Student: Which surface of the target does the binder cover?

Tutor: A mostly helical face of a DUF982 domain-containing protein, mixing hydrophobic and charged side chains. Every structure and outcome here reflects a computed prediction, not a lab result.

Student: The target sequence is: MPNTAAKLEPVVSTLAFFPLASRRDMVRGAAVTLDRLQGNDATIYWRATCRQLGAELLDLGCPEDVMRGEIMNFQDAVQMELMWLHRNEEARG

The starting antibody Fv is: VH: QVQLVQSGAEVKKPGASVKVSCKASGYTFKDYWMHWVRQAPGQGLEWMGYIASRSGNAKYNEKFRGKATMTSDTSASTAYMELSSLRSDDTAVYYCARVEDYDWDFLYWGQGTTVTVSS VL: DIVMTQSPSTLSASVGDRVTITCKASQDLSDALAWYQQKPGKAPKLLISDATKLQSGVPSRFSGSGSGTEFTLTISSLQPDDFATYFCQQPSFLWATFGQGTKLEIK

Structure prediction before any mutation:
């Protein structure tokens, strides 16, 4: 998030990470990826994804408890998207 | 310091409903999901589903879809699980459980609530 | 769905014995496996995460090993407090699956 950092501790950079659960591109991307993965590959992908997002939030100054909440809300959104993907599979079969 | 305290034992007749509560303390309730796990007498553990405390969204093990309803009251730091149309094979101990992170290693457990369904 | 199968179902042993409990998974889990101890009338207690990582406060006589589809829990010198039922668990983000349990009994 490069901005005119010289002028501040901008609240803007903290606000630049809108709730992860509202990032539909990220939610859909994760759900599609998980839908294609099985067992251990899904576990590895999810662990890596959560670690990366958590680190980015912490780097933006997000308190740890708030960061954990954001990750849990993101996980909820991804689970809901997975349910939509599975409903389409059931309709085919 | 994390503590999950469940409601007391229940004895019910077939066809009735029961609502089990799980009151949480020692952490920010809305930041974590609450899972429910059942254990029938002499049997193993079965994951039933979870309630995402912040959003109110729930996910169920397909075996319990239509049987269990999971909700929460963030202002009371309490999760609930209601079982409907009880049958004798719903007799079990029901646990609430919380994970520490995004893996479902259940680090914190409630003491369990025994639900007995008998005529 | 991932099926978790434990063996043996029941194990009889004496204080001081070395005991080993096995958990087999129907799919490759790499190291994503947890072990729990449960005593009668009590909630399960997490002992080991990631196949080998001992939880805080768990005695060092407990150890986990394995990867892929086969995992073991070992108690190096059985104590009276260790007679309990032990469960393995696959902790996937998608859903959790438990083994059927192994009851560890006194002789």
């Amino acid at each position: 998030m490069p901005n005119t950092a010289a002028k501040l501790e901008p609240v803007v950079s903290t606000l630049a990470f809108f709730p992860l659960a509202s990032r539909r591109d990220m939610v859909r991307g994760a759900a599609v990826t998980l839908d294609r993965l099985q067992g251990n590959d899904a576990t590895i992908y999810w662990r890596a994804t959560c670690r990366q997002l958590g680190a980015e939030l912490l780097d933006l100054g997000c308190p740890e408890d708030v960061m954990r909440g954001e990750i849990m809300n993101f996980q909820d959104a991804v689970q809901m998207e997975l349910m939509w993907l599975h409903r389409n599979e059931e309709a085919r079969g | 310091q994390v503590q999950l305290v469940q409601s007391g034992a229940e004895v019910k007749k077939p066809g009735a409903s029961v609502k089990v509560s799980c009151k949480a303390s020692g952490y920010t309730f809305k930041d974590y999901w609450m899972h429910w796990v059942r254990q029938a007498p002499g049997q193993g553990l079965e994951w039933m589903g979870y309630i995402a405390s912040r959003s109110g969204n729930a996910k169920y093990n397909e075996k319990f879809r239509g049987k269990a309803t999971m909700t929460s009251d963030t202002s009371a730091s309490t999760a609930y699980m209601e079982l409907s149309s009880l049958r004798s094979d719903d007799t079990a101990v029901y646990y609430c459980a919380r994970v520490e992170d995004y893996d479902w290693d259940f680090l914190y457990w409630g003491q369990g609530t025994t639900v007995t369904v008998s005529s | 769905d991932i099926v978790m199968t434990q063996s043996p179902s029941t194990l009889s042993a004496s204080v001081g014995d070395r005991v080993t409990i096995t958990c087999k998974a129907s799919q490759d889990l790499s190291d994503a496996l947890a072990w729990y101890q449960q005593k009668p009338g009590k909630a399960p207690k997490l002992l080991i995460s990631d196949a080998t990582k001992l939880q805080s406060g768990v005695p060092s006589r407990f150890s986990g090993s394995g990867s892929g589809t086969e995992f073991t829990l070992t108690i190096s010198s059985l104590q009276p407090d260790d007679f309990a039922t032990y469960f393995c668990q696959q902790p996937s983000f998608l859903w959790a699956t438990f083994g059927q349990g192994t009851k560890l009994e006194i002789k």

Tutor: HC and LC mark its heavy and light chain residues, numbered sequentially along each chain. Unmarked residues are the target's.

Student: Are HC N57Q and LC L29Y likely to make the binder stickier?

Tutor: No, it is predicted to be less sticky. HC N57 hydrogen-bonds to D76 and lies against M80, while LC L29 grazes N40. The variant cannot be placed reliably, so its contacts are unknown.

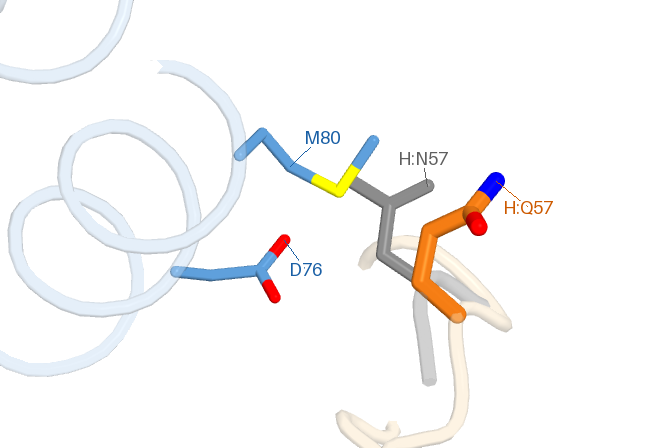
HC N57Q near D76 and M80, with the old side chain gray, the new orange and target residues blue. These views use one predicted model apiece and draw its polar contacts as dashes; the text follows the consensus of the predictions, so the two can differ.

Student: Is the HC D31R, HC Y32V variant a weaker or stronger partner?

Tutor: Weaker, by prediction. The original CDR-H1 residues rest on G69 and R68, respectively. The new pose is uncertain, but adding positive charge near R68 while removing a ring may be unfavorable.

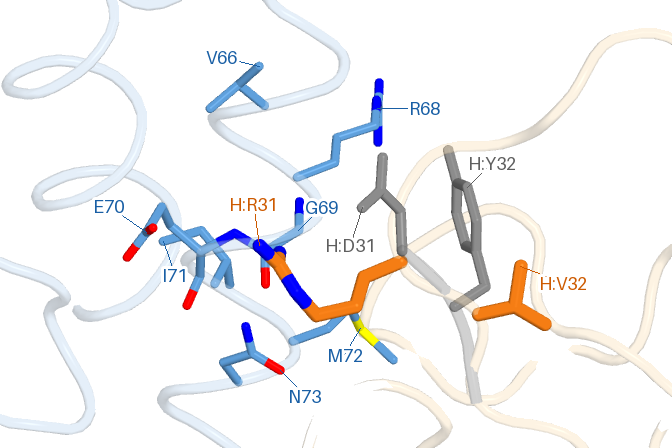
HC D31R and HC Y32V laid onto the earlier pose, near R68 and G69.

Student: Is predicted binding gained or reduced with HC W33Y and HC R54G?

Tutor: Reduced. HC W33 covers M72, Q75 and D76, and HC R54 hydrogen-bonds to N73. No dependable pose emerges, though glycine has no side chain to offer N73.

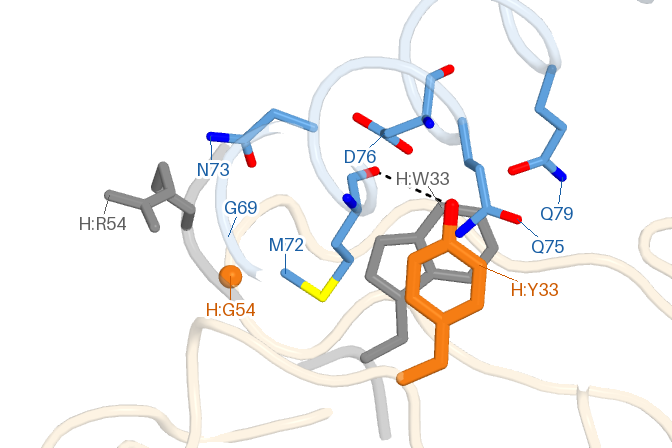
HC W33Y and HC R54G near M72, N73, Q75 and D76.

Student: Should LC Q27S and LC F93W make it stickier?

Tutor: No, the expected grip is looser. LC Q27 only brushes G39, but LC F93 nestles among L34, W46, Q75, V78 and Q79. Tryptophan may be too bulky there, though the variant's placement is unresolved.

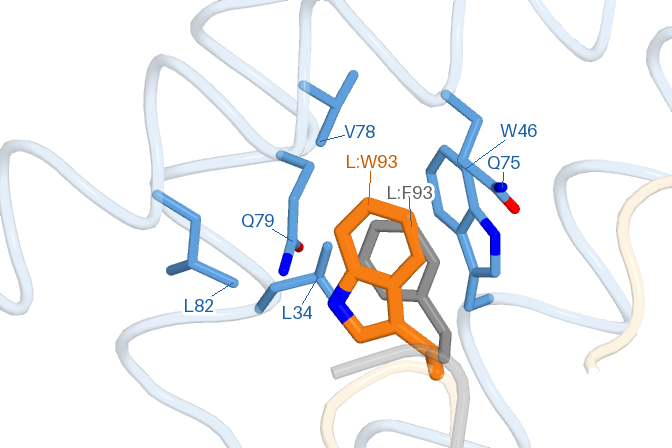
LC F93W among L34, W46, Q75, V78 and Q79.

Student: Do HC R54H and HC W104L give a weaker or stronger partner?

Tutor: A weaker one, as modelled. They replace the arginine bonded to N73 and a tryptophan skimming Q75. Without a trustworthy pose, the cause stays open.

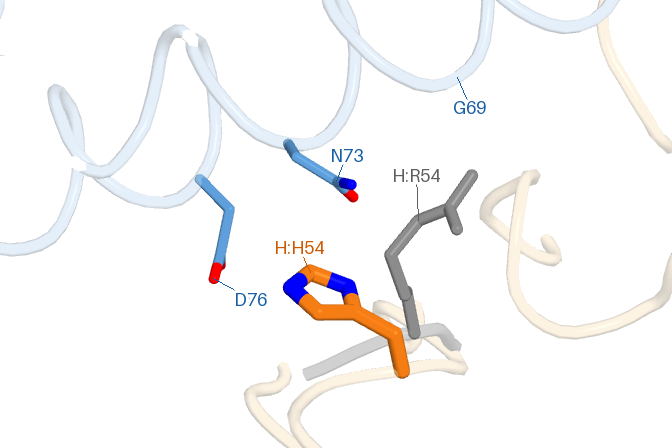
HC R54H near G69, N73 and D76.

Student: Is binding gained or reduced with HC D31N and HC Y32F?

Tutor: Predicted binding is gained, and this becomes the working design. Both residues keep their partners, G69 and R68, while HC K59 loses its packing against Q79. The mutations shed a charge and a hydroxyl, but the contacts don't explain the gain.

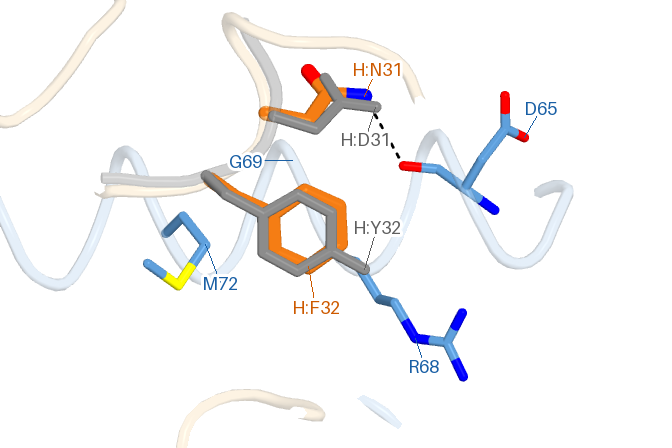
HC D31N and HC Y32F beside R68 and G69.

Student: Are HC W33Y and HC D105N likely to add stickiness?

Tutor: No, they are predicted to lower it. The tyrosine keeps tryptophan's neighbors and hydrogen-bonds to the D76 backbone, while HC position 105 has no stable contact either way. Bonds also appear at Q79 and N40, so the contacts leave the decline unexplained.

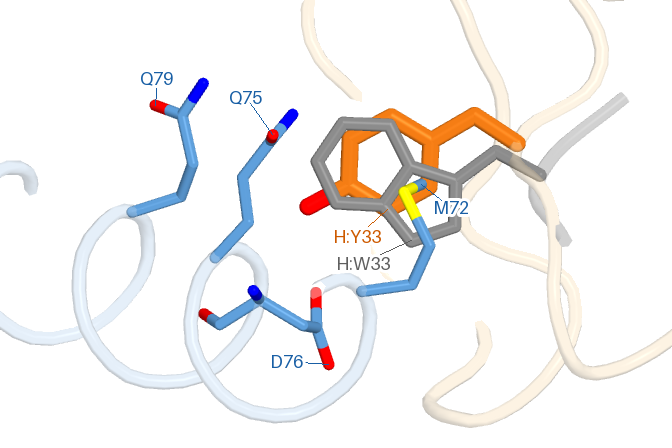
HC W33Y beside M72, Q75 and D76.

Student: Is the HC W33Y, HC Y102F variant weaker or stronger?

Tutor: Weaker, the prediction suggests. HC Y33 bonds to the D76 backbone but leaves M72. In CDR-H3, HC F102 keeps C50 and I71 but loses R51, and LC D31's salt bridge to R47 disappears. The smaller side chains may cover these helices less well.

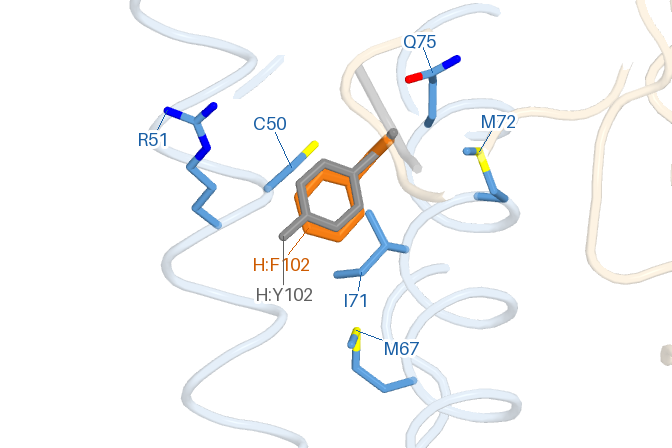
HC Y102F near C50, R51 and I71.

Student: Does modelled binding rise or fall with HC F32R and HC N57Y?

Tutor: It falls. The arginine stays against R68 and forms a salt bridge with D65. The tyrosine reaches M83 but gives up M80 and the D76 hydrogen bond, which may outweigh the new charge pair.

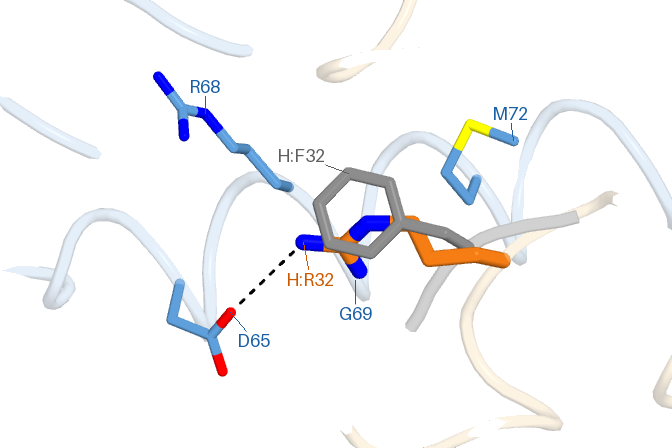
HC F32R near D65 and R68.

Student: Would HC W33Y with LC L29I be stickier?

Tutor: No, less sticky by prediction. HC Y33 retains the old neighbors, the LC I29 backbone bonds to N40, and HC Y50 bonds to Q79, but HC N57 leaves M80. Extra hydrogen bonds may not replace tryptophan's broad surface.

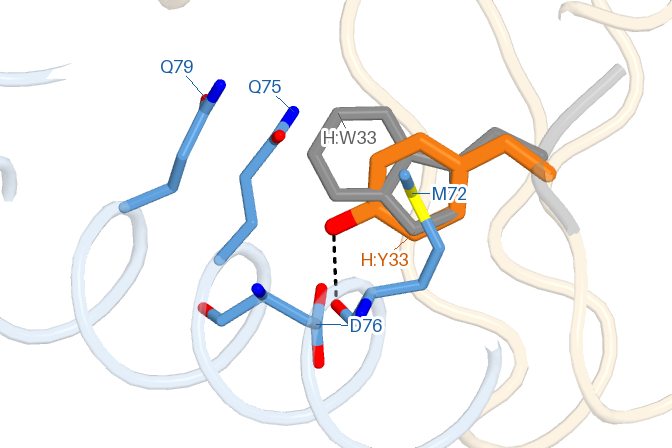
HC W33Y with M72, Q75, D76 and Q79.

Student: Do LC Q27N and LC S30L make a weaker or stronger partner?

Tutor: Weaker, as computed. The shorter asparagine loses faint contact with G39 and N40, while leucine rests on I44 as serine does. The HC Y102 backbone gains a bond to Q75, so no clear cause stands out.

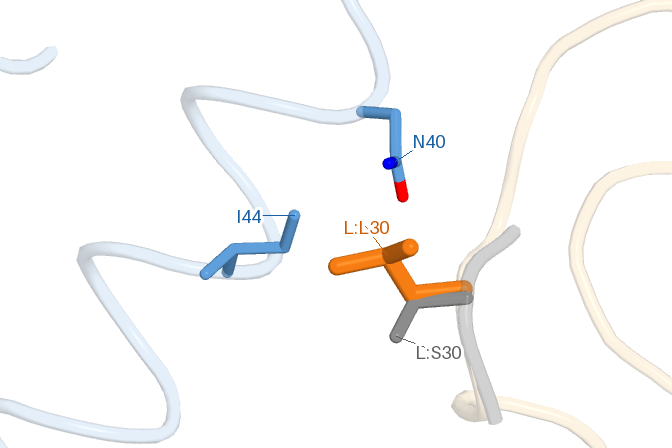
LC S30L beside N40 and I44.

Student: Is binding gained or reduced with HC A52H and HC D103W?

Tutor: Greatly reduced, in the prediction. HC A52 sits at the edge of D76, and HC D103 forms a salt bridge with R47. The variant has no reliable pose; lost charge pairing and crowding are both plausible.

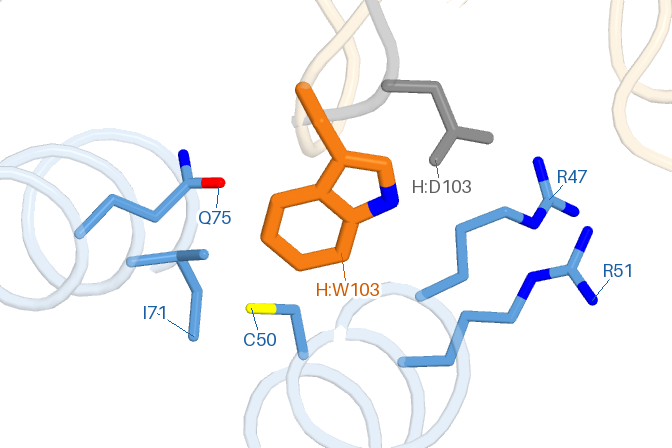
HC D103W near R47, C50 and R51.

Student: Are HC Y102W and LC L94Y likely to make it stickier?

Tutor: Yes, it is predicted to be stickier, and both join the working design. HC W102 keeps C50, R51 and I71 under a larger ring. LC Y94 reaches A42 and L82, where leucine merely grazes Q79. HC E100 also pairs with R68, and HC F32 meets M72. Broader coverage may help, but this step cannot separate the mutations.

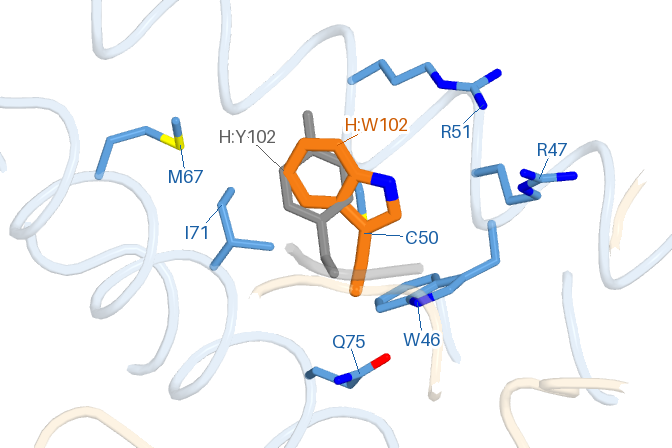
HC Y102W against C50, R51 and I71.

Student: Is the LC L29I, LC A32F variant weaker or stronger?

Tutor: Stronger, as modelled, so both carry forward. LC I29 still just brushes N40. Where alanine meets only R47, LC F32 spans N40, T43, I44 and R47, and LC S30 and LC S92 gain hydrogen bonds to N40 and T43. Fuller coverage of this helix may outweigh some HC packing lost at M72 and R68.

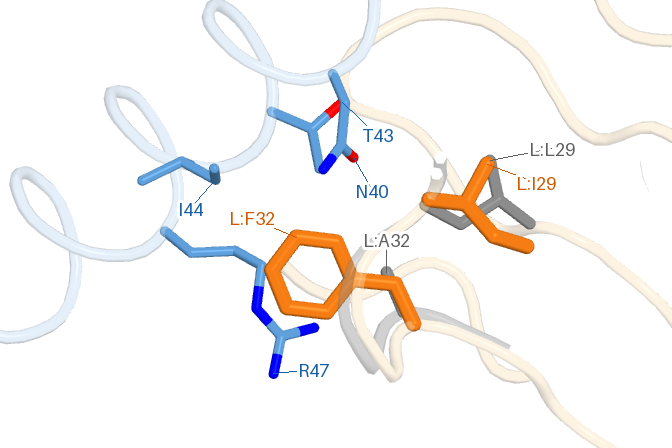
LC A32F and LC L29I along N40, T43, I44 and R47.

Student: Is expected binding gained or reduced with HC W33Y and HC W102F?

Tutor: Sharply reduced. HC Y33 bonds to the D76 backbone but loses Q75, and HC F102 trades R47 and R51 for M67. LC contacts with N40 also drop away. Shrinking both rings may loosen the wider interface.

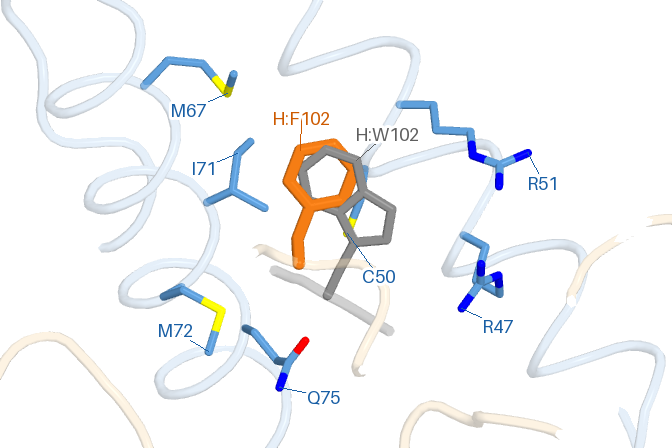
HC W102F near R47, C50, R51, M67 and I71.

Student: Should HC K59S and HC D101V make it stickier?

Tutor: No, predicted stickiness drops. Serine loses the Q79 hydrogen bond. Valine exchanges a salt bridge with R68 for packing against R68, I71 and M72, and HC D103's bridge to R47 goes too. Added nonpolar contact seems not to repay these polar losses.

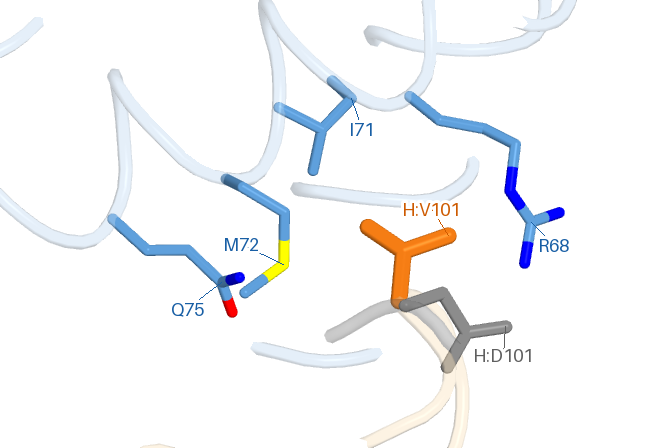
HC D101V near R68, I71 and M72.

Student: Do LC I29H and LC F32E give a weaker or stronger partner?

Tutor: Apparently neither: predicted binding is about the same, and the working design stays. Histidine settles against N40, while glutamate gives up the ring's broad contact for a salt bridge with R47. These changes may offset each other.

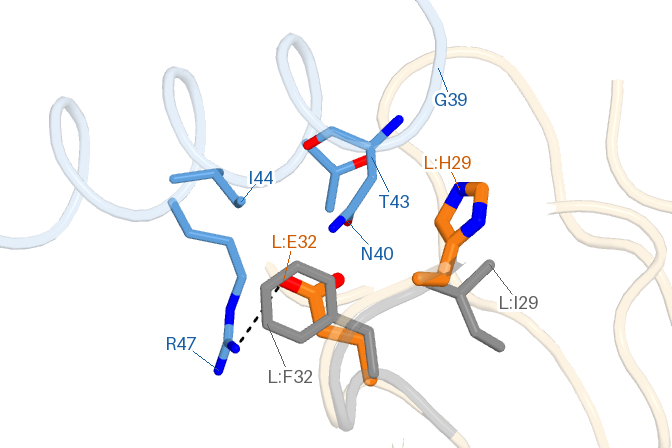
LC F32E and LC I29H near N40, T43, I44 and R47.

Student: Which design is best overall?

Tutor: The one carrying HC D31N, HC Y32F, HC Y102W, LC L29I, LC A32F and LC L94Y. It is predicted to bind far better than the start, with moderate confidence in its interface.

Its sequence is: VH: QVQLVQSGAEVKKPGASVKVSCKASGYTFKNFWMHWVRQAPGQGLEWMGYIASRSGNAKYNEKFRGKATMTSDTSASTAYMELSSLRSDDTAVYYCARVEDWDWDFLYWGQGTTVTVSS VL: DIVMTQSPSTLSASVGDRVTITCKASQDISDFLAWYQQKPGKAPKLLISDATKLQSGVPSRFSGSGSGTEFTLTISSLQPDDFATYFCQQPSFYWATFGQGTKLEIK

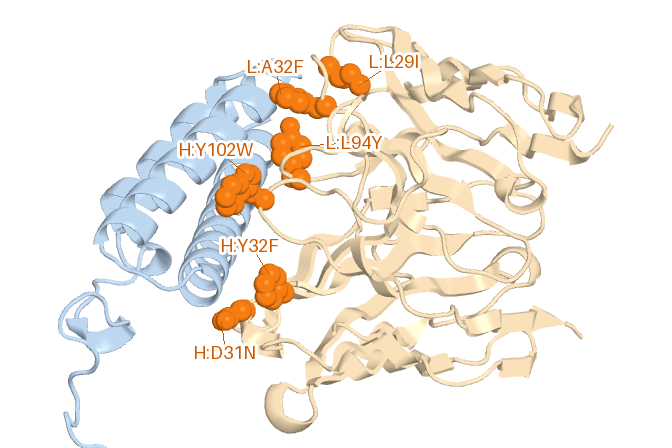
The final complex, with the target pale blue, the binder pale orange and changed side chains as orange spheres.

Student: What does this target want from a binder?

Tutor: The predictions favor broad aromatics against its helices: HC W33 over M72, Q75 and D76, HC W102 over C50, R51 and I71, and LC F93 beside L34 and W46. HC F32, LC F32 and LC Y94 also feature in gains, though LC E32 paired with LC H29 does about as well.

Around the rings, they favor acids facing arginines, with HC D103 and LC D50 at R47 and HC D101 at R68, and hydrogen bonds from HC S55 and HC N57 to D76 and from HC K59 to Q79.

They disfavor tyrosine at HC 33, phenylalanine at HC 102, larger residues at HC 57 or LC 93, and hydrophobic replacements for HC D101 or HC D103. Every step pairs two mutations, so each single-position preference remains an inference.